# Learning a Binding Site on GlpE, One Mutation at a Time

The target is the thiosulfate sulfurtransferase GlpE from Staphylococcaceae.

Target sequence, numbered sequentially: MDINISQIDTVQKDDNSVIIDVRETDELELTGFLPGAVHYPMSTFNLDESSLDKDKSYYLVCKAGGRSKRVQEYMQSHGYEAHNVEGGMMEYTGPRNYIR

Starting nanobody, also numbered sequentially: QVQLQESGGGLVQAGGSLRLSCAASGSIFSDADVGWYRQAPGKLRELVAAILSDGIATYADSVKGRFTISRDNAKNTVYLQMNSLKAEDTAVYYCNAEPFEGLLSVEYWGQGTQVTVSS

Folding the sequences together gives this model.
Amino acid sequence: MDINISQIDTVQKDDNSVIIDVRETDELELTGFLPGAVHYPMSTFNLDESSLDKDKSYYLVCKAGGRSKRVQEYMQSHGYEAHNVEGGMMEYTGPRNYIR
Amino acid sequence: QVQLQESGGGLVQAGGSLRLSCAASGSIFSDADVGWYRQAPGKLRELVAAILSDGIATYADSVKGRFTISRDNAKNTVYLQMNSLKAEDTAVYYCNAEPFEGLLSVEYWGQGTQVTVSS
Repeated sequence: MDINISQIDTVQKDDNSVIIDVRETDELELTGFLPGAVHYPMSTFNLDESSLDKDKSYYLVCKAGGRSKRVQEYMQSHGYEAHNVEGGMMEYTGPRNYIR
Repeated sequence: QVQLQESGGGLVQAGGSLRLSCAASGSIFSDADVGWYRQAPGKLRELVAAILSDGIATYADSVKGRFTISRDNAKNTVYLQMNSLKAEDTAVYYCNAEPFEGLLSVEYWGQGTQVTVSS
């Protein structure tokens, strides 16, 4: 089930959930990113040699929910539990970490 | 090759309305995510509204409730209805289309249309 970005703090507190930010690095540098998110750009996203644990629940985030939806569908078609985060960072109003 | 052309910009009084159009030279919008970005002088380009290929629309907080994005696939056109305009909405508005094949995509950008809101 997909969620809205307004619900992301519940996911951040769940030890079995992993948030993946699929934006390109320069976007994270420019705007910051969700604390605790794993960065895996859509442009290089590849499950065939994946280190991603199939026992986790994945939540995909991008700027507005479009890229992350495609990654969610790709992951789900390969047997992962994957959810899209609607609204994306565009609608996010909470704390951000920044790349140095 | 796909070309995007924005129209509908102009000068409008605060509180007024404008409708922006983005027309594509091909029938790519049925398979694409489409966004409206804006860039004010001295500011970074920001995404203000997006409509995904499945019709889900997303808005920046600053425009939510005032702007509505929609698409007409028969006309190969995406619209941005802008109501209750404020001086802060003054910017060049750009259309962006991102068709997908799996995880592969190419971005297309229009040339932009100026929106100026006078108080």

Every structure and binding effect described here is computed, not measured; plausible as they are, they remain predictions.

## 1. T58S and G102E

Predicted affinity annotation (T58S and G102E, made on the starting nanobody): improvement over the current lead. Position 58 lies in CDR2, where the binder's threonine packs against G87, M90 and E91 of the target. The serine is smaller and keeps only the contact with E91. Position 102 is in CDR3, at the edge of the target's R70, and its contact there is slight both before and after. A glutamate near that arginine may help through opposite charge, but the contacts do not really explain the gain, and the two mutations are not separated. Both are carried forward.

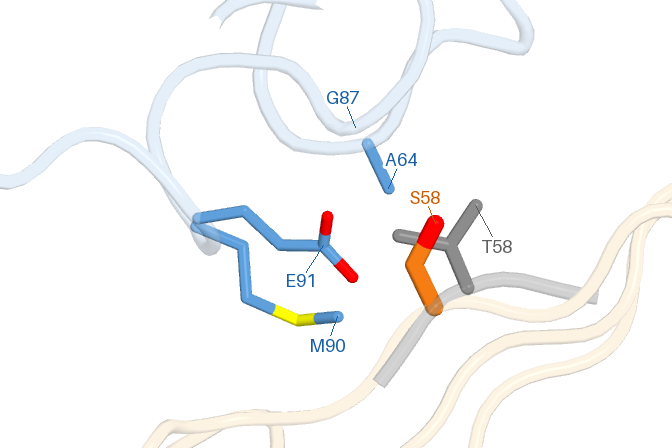
T58S in close-up, with the old side chain in gray, the new one in orange and the target's A64, G87, M90 and E91 in blue. The close-ups each come from a single predicted structure, whose polar contacts are dashed; the text follows the consensus of the predictions, so the two can differ.

## 2. S58T and L103V

If S58T and L103V go ahead together, the current lead is predicted to be much the better binder of the target. S58T restores the original CDR2 threonine. L103V trims a CDR3 leucine that, in the lead, lies against the target's M42, F45, R70, V71 and Y74. With both changes the model no longer settles on a reliable binding arrangement, so neither new side chain has contacts to read. Valine is smaller than leucine and may fill this largely hydrophobic site less well, though the threonine could share the blame. The current lead stays.

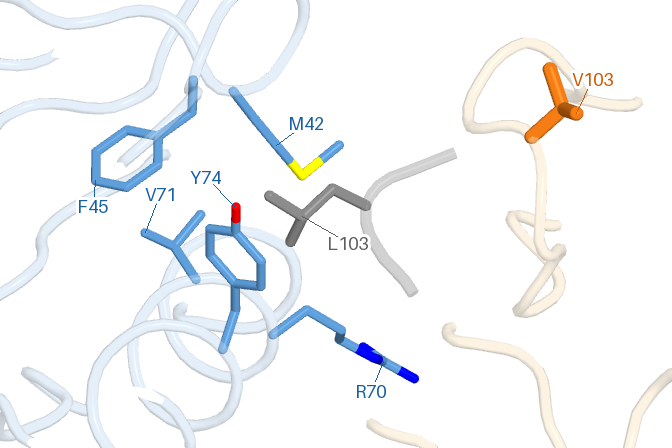
L103V laid onto the earlier design's pose, with the target's M42, F45, R70, V71 and Y74.

## 3. S53K and L103Q

Introducing S53K and L103Q into the binder is predicted to lower its affinity for the target sharply. In the lead, S53 of CDR2 hydrogen-bonds to the target's R70, while L103 of CDR3 sits among M42, F45, R70, V71 and Y74. Neither set of contacts can be placed with confidence in the new design. One likely problem is charge: a lysine at 53 brings a positive group towards a positive arginine. Glutamine also puts a polar group where leucine was greasy, and the pair cannot be untangled. The lead is unchanged.

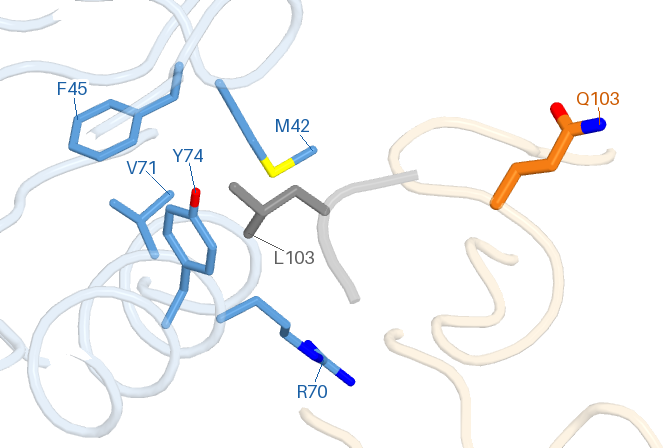
L103Q laid onto the earlier design's pose, with the target's M42, F45, R70, V71 and Y74.

## 4. S58N

Predicted affinity annotation (S58N): steep decline from the current lead. This is a single mutation, so the loss belongs to position 58. The lead's serine packs against E91, on a helix of the target; with asparagine, no dependable pose emerges. Asparagine is still polar, so polarity alone does not seem to be enough. It is larger than serine and has an amide in place of the hydroxyl, and either difference may matter. The serine is kept.

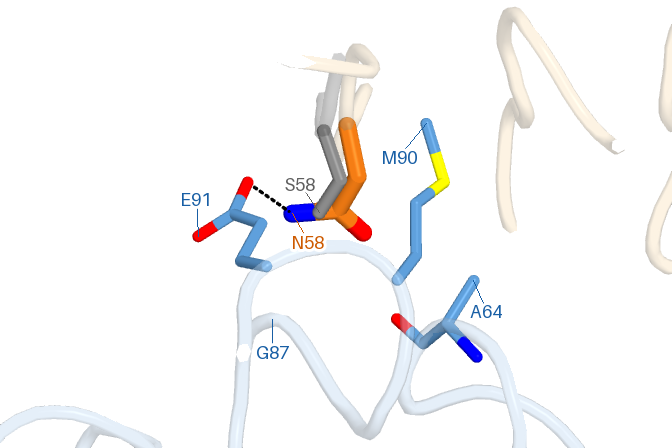
S58N in close-up, with the target's A64, G87, M90 and E91.

## 5. L52T and S58W

If L52T and S58W go ahead, the current lead is predicted to be by far the better binder of the target. Both positions are in CDR2. L52 packs against the target's G66, in the loop region leading into a helix, and S58 against E91. The model finds no trustworthy placement for the double mutant. Tryptophan is far bulkier than serine and may not fit beside E91; threonine, meanwhile, gives up some of leucine's hydrophobic surface. Which change does more harm is unknown, and neither is adopted.

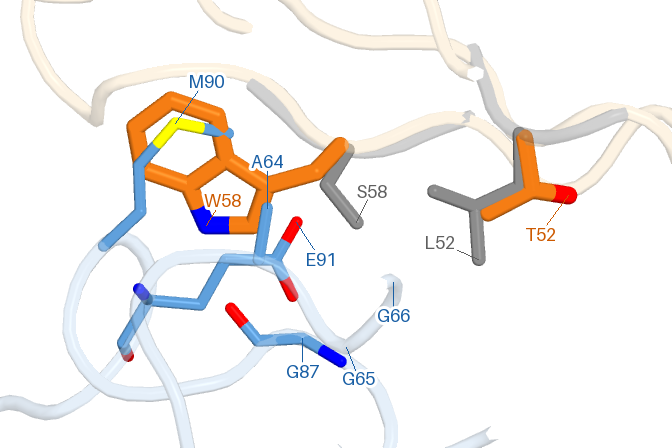
S58W and L52T laid onto the earlier design's pose, with the target's A64, G65, G66, G87, M90 and E91.

## 6. L103W

Introducing L103W into the binder is predicted to lower its affinity for the target by a wide margin. The mutation stands alone, so here position 103 can be judged directly. The lead's leucine touches M42, F45, R70, V71 and Y74 of the target, a mostly hydrophobic group. Tryptophan is hydrophobic too, yet the predicted interface loses its definition. The likeliest reason is size: a side chain this large may not fit the space that leucine occupies. Leucine remains in the lead.

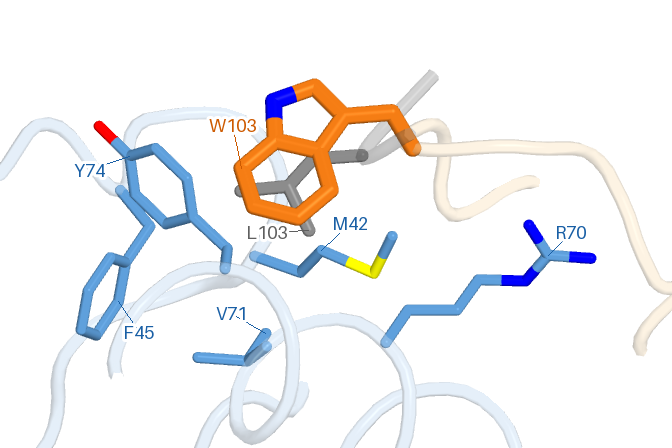
L103W in close-up, with the target's M42, F45, R70, V71 and Y74.

## 7. Y59P and F100R

Predicted affinity annotation (Y59P and F100R): marked decline from the current lead. Y59, in CDR2, uses its backbone to hydrogen-bond with the target's E91. F100, in CDR3, packs its ring against M42, R67 and R70. Neither interaction survives in a form the model can vouch for. An arginine at 100 would sit close to two target arginines, so repulsion between like charges is a reasonable suspect. Proline at 59 may contribute as well, and this design cannot apportion the loss. The current lead stands.

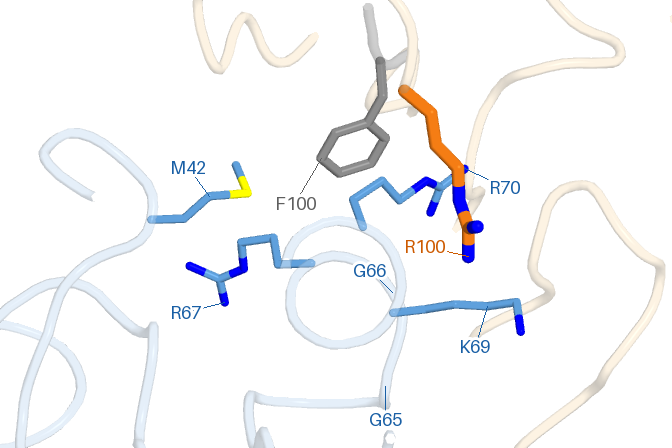
F100R laid onto the earlier design's pose, with the target's M42, G65, G66, R67, K69 and R70.

## 8. Y59F and F100M

If Y59F and F100M go ahead, the current lead is predicted to be much the stronger binder of the target. Y59F removes only a hydroxyl, and the lead's contact at 59 is made by the backbone, with the target's E91. F100M keeps a hydrophobic side chain opposite M42, R67 and R70 but gives up the aromatic ring. The model again offers no reliable pose. Losing the ring may be the costlier change, but the pairing leaves that open. The lead keeps both original residues.

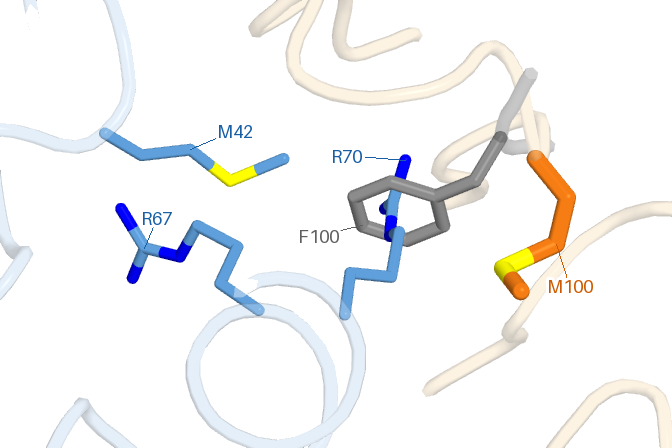
F100M in close-up, with the target's M42, R67 and R70.

## 9. S58A

Introducing S58A into the binder is predicted to lower its affinity for the target severely. Alanine is about as small as serine, so this single mutation chiefly removes a hydroxyl. In the lead, that serine packs against the target's E91; with alanine, the binding arrangement becomes uncertain. The inference is that a polar hydroxyl suits the neighborhood of the charged E91, and that small size is not sufficient by itself. Serine stays.

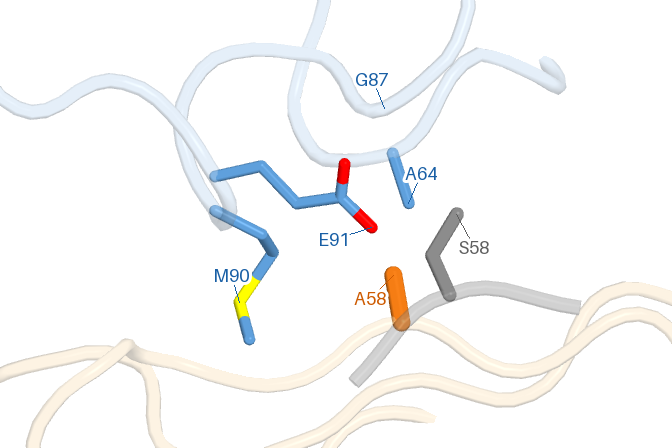
S58A in close-up, with the target's A64, G87, M90 and E91.

## 10. D31S and S58V

Predicted affinity annotation (D31S and S58V): heavy decline from the current lead. D31, in CDR1, hydrogen-bonds through its backbone to the target's R70, and S58 packs against E91. Both contacts drop out of any pose the model can support. Valine swaps serine's hydroxyl for a purely hydrophobic side chain beside a charged residue, which may be unfavorable. D31S also removes a negative charge near R70, so the cause is shared or unresolved. Neither mutation is kept.

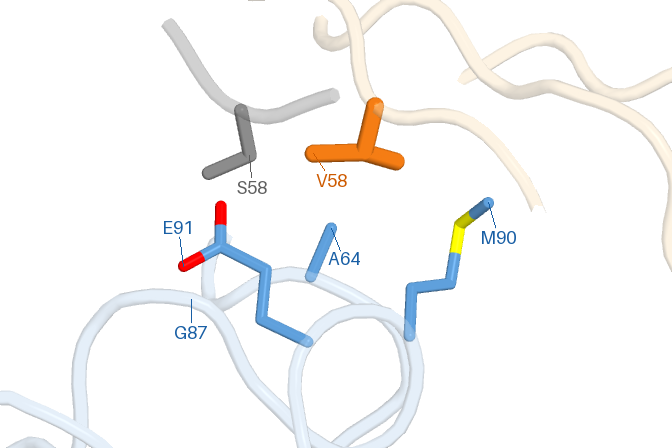
S58V in close-up, with the target's A64, G87, M90 and E91.

## 11. F100R

If F100R goes ahead, the current lead is predicted to be the better binder of the target by a large margin. Here the arginine is tested without a change at 59, and it proves damaging enough alone. The lead's phenylalanine lies against the target's M42, R67 and R70; the arginine yields no settled interface. Replacing an uncharged aromatic ring with a positive charge beside two arginines probably invites repulsion. F100 is retained.

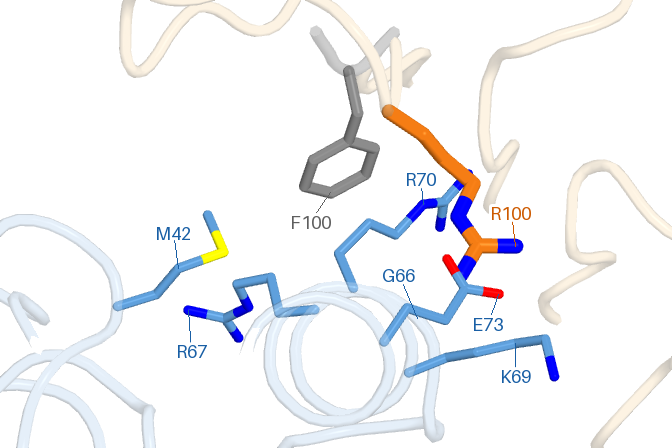
F100R laid onto the earlier design's pose, with the target's M42, G66, R67, K69, R70 and E73.

## 12. F100V

Introducing F100V into the binder is predicted to lower its affinity for the target greatly. Valine brings no charge, so repulsion cannot be the explanation this time. It is, however, much smaller than phenylalanine and has no ring, and the contacts with the target's M42, R67 and R70 can no longer be modelled with confidence. The loss suggests that this CDR3 position needs aromatic bulk as well as hydrophobic character. The lead does not change.

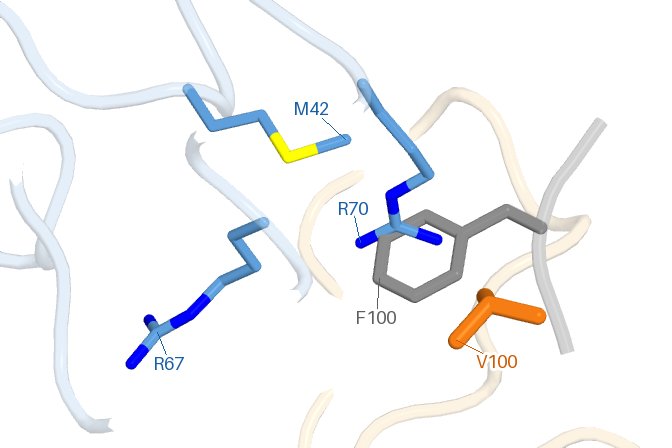
F100V in close-up, with the target's M42, R67 and R70.

## 13. D31E and S53N

Predicted affinity annotation (D31E and S53N): improvement over the current lead. In CDR1, glutamate keeps the negative charge of D31, but the backbone hydrogen bond to the target's R70 gives way to a glancing contact. In CDR2, S53 hydrogen-bonds to R70 alone, whereas N53 reaches both K69 and R70. Nearby, the binder's D54 now forms a salt bridge with K69, and A60 packs against M90. The longer polar side chain at 53 may account for the extra hydrogen bond, but the gain belongs to the pair. Both mutations join the lead.

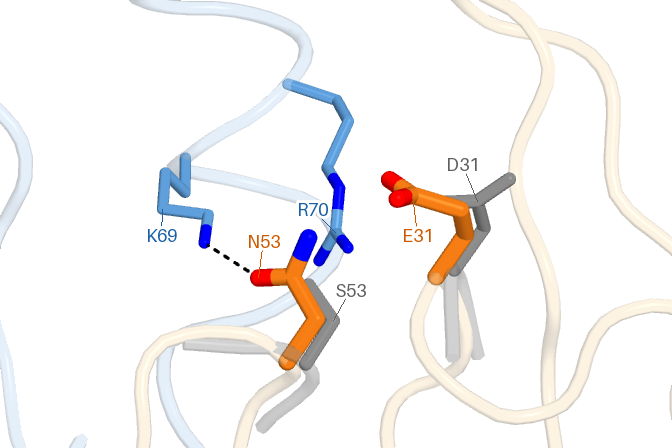
S53N and D31E in close-up, with the target's K69 and R70.

## 14. P99I

If P99I goes ahead, the current lead is predicted to be outperformed as a binder of the target. Position 99 is in CDR3, yet neither the proline nor the isoleucine makes a steady contact with the target. Elsewhere, the framework residue L44 gains packing against the target's L30, while N53 loses its hydrogen bond to R70 and keeps the one to K69. These mixed changes do not explain the improvement. An indirect effect on the shape of the loop is possible, but nothing here shows it. I99 is carried forward.

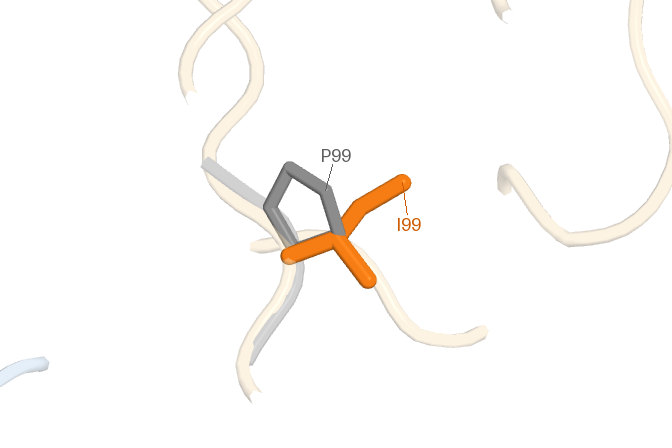
P99I in close-up, with no target residue near enough to be drawn.

## 15. A57Q and E98Q

Introducing A57Q and E98Q into the binder is predicted to lower its affinity for the target drastically. In the lead both residues are peripheral: A57 of CDR2 grazes the target's E91, and E98 of CDR3 grazes R67. Even so, the double mutant has no well-defined pose. E98Q removes a negative charge near a positive arginine, which could weaken an attraction. A57Q puts a longer side chain near E91, and its share of the damage is unknown. The lead keeps A57 and E98.

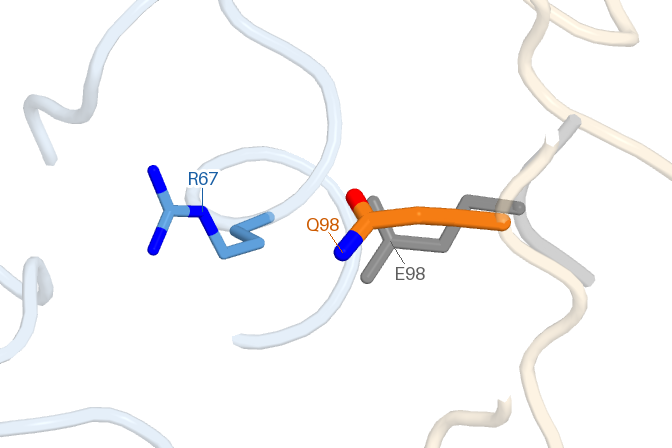
E98Q in close-up, with the target's R67.

## 16. N53S and I56K

Predicted affinity annotation (N53S and I56K): decline from the current lead, though the modelled interface stays legible. S53 hydrogen-bonds to the target's R70, where N53 bonds to K69. K56 still packs against E86, as I56 does, and adds a salt bridge with it. S58 also gains packing on M90. Against this, D54 loses its salt bridge with K69, and A60 loses its contact with M90. The new charge pair evidently does not make up for whatever is lost, although the contacts cannot say which loss counts most. N53 and I56 remain.

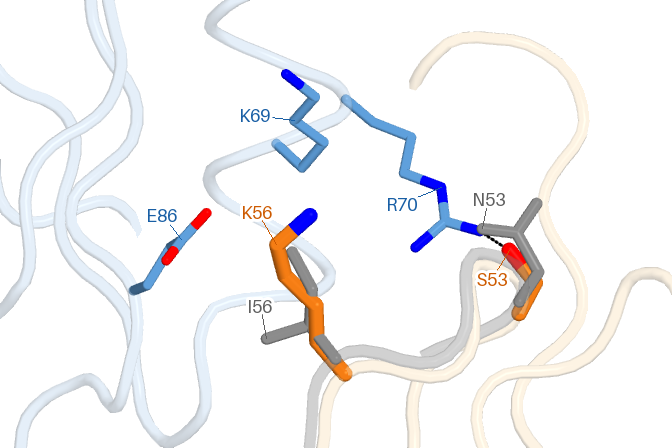
N53S and I56K in close-up, with the target's K69, R70 and E86.

## 17. D33G

If D33G goes ahead, the current lead is predicted to be far superior as a binder of the target. D33, in CDR1, forms a salt bridge with the target's R70. Glycine has neither a charge nor a side chain with which to replace it, and the model can no longer place the binder with assurance. Because this mutation is made alone, the inference is fairly direct: the negative charge facing R70 probably matters a great deal. D33 stays.

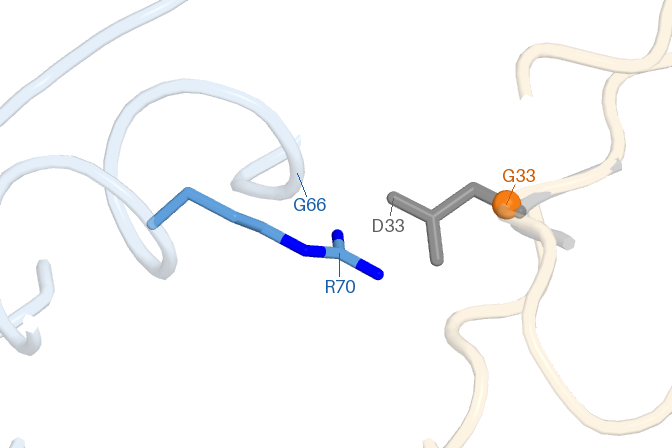
D33G laid onto the earlier design's pose, with the target's G66 and R70.

## 18. N53E and L103D

Introducing N53E and L103D into the binder is predicted to lower its affinity for the target very substantially. N53 hydrogen-bonds to K69 in the lead, and L103 packs among M42, F45, R70, V71 and Y74. Neither contact can be confirmed in the new design. Aspartate is small and charged, so it is probably a poor stand-in for leucine among these mostly hydrophobic residues. Glutamate at 53 would carry a charge opposite to K69's, yet any benefit from that does not rescue the pair. The lead is unchanged.

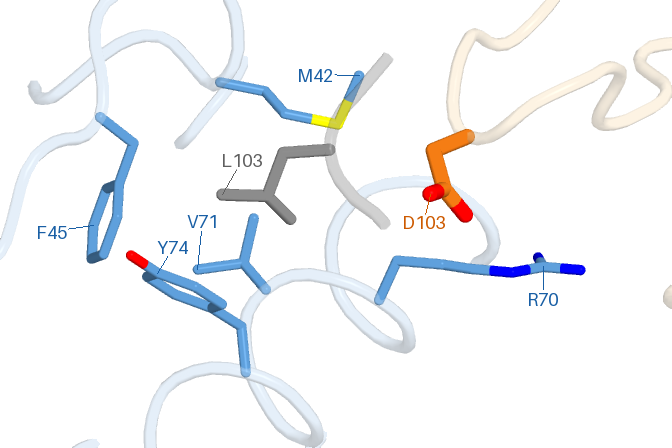
L103D laid onto the earlier design's pose, with the target's M42, F45, R70, V71 and Y74.

## The best design

The best design overall is the one reached with P99I. It carries D31E, S53N, T58S, P99I and G102E, and is predicted to bind far better than the starting nanobody.

Final sequence: QVQLQESGGGLVQAGGSLRLSCAASGSIFSEADVGWYRQAPGKLRELVAAILNDGIASYADSVKGRFTISRDNAKNTVYLQMNSLKAEDTAVYYCNAEIFEELLSVEYWGQGTQVTVSS

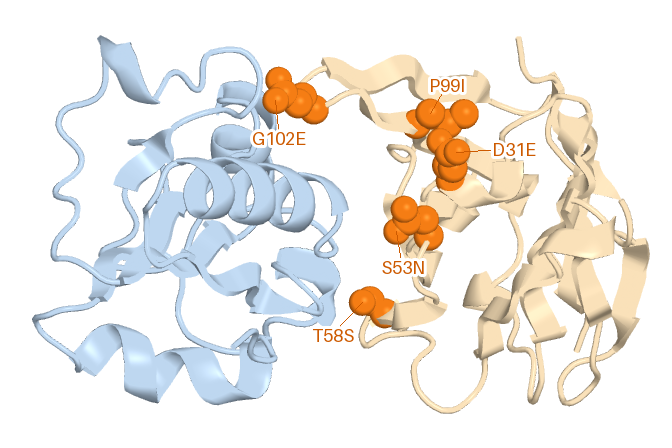
The whole final complex, with the target in pale blue, the binder in pale orange and the side chains that differ from the start as orange spheres.

## What this target wants from a binder

The predictions favor a binder that matches two kinds of surface on GlpE: a positive patch around R67, K69 and R70, and a more hydrophobic area formed by M42, F45, V71 and Y74.

For the positive patch, they favor an acid at 33, where D33 pairs with R70 and glycine alone is ruinous. D54 pairs with K69 in the best design. At 53, asparagine appears in the best design and hydrogen-bonds to K69; lysine, glutamate and a return to serine all accompany losses, but always alongside a second mutation. Position 31 does well as glutamate and poorly as serine, again only in pairs.

For the hydrophobic area, leucine at 103 is the residue to keep. Tryptophan fails alone, while valine, glutamine and aspartate fail in company. F100 bridges the two surfaces, touching M42 as well as R67 and R70, and an aromatic ring looks important there: arginine and valine each fail alone, and methionine fails beside Y59F.

Near E91, position 58 favors a small side chain with a hydroxyl. Asparagine and alanine fail singly, and tryptophan and valine fail in pairs. Threonine is tolerated in the starting nanobody, but serine is found in every improved design.

What to avoid, then, is positive charge facing the arginines, oversized or polar replacements for L103, and the assumption that an added salt bridge must help, since K56 gains one with E86 in a design that declines. P99I is a reminder of the limits of contact reading: it is predicted to help without steadily touching the target at all.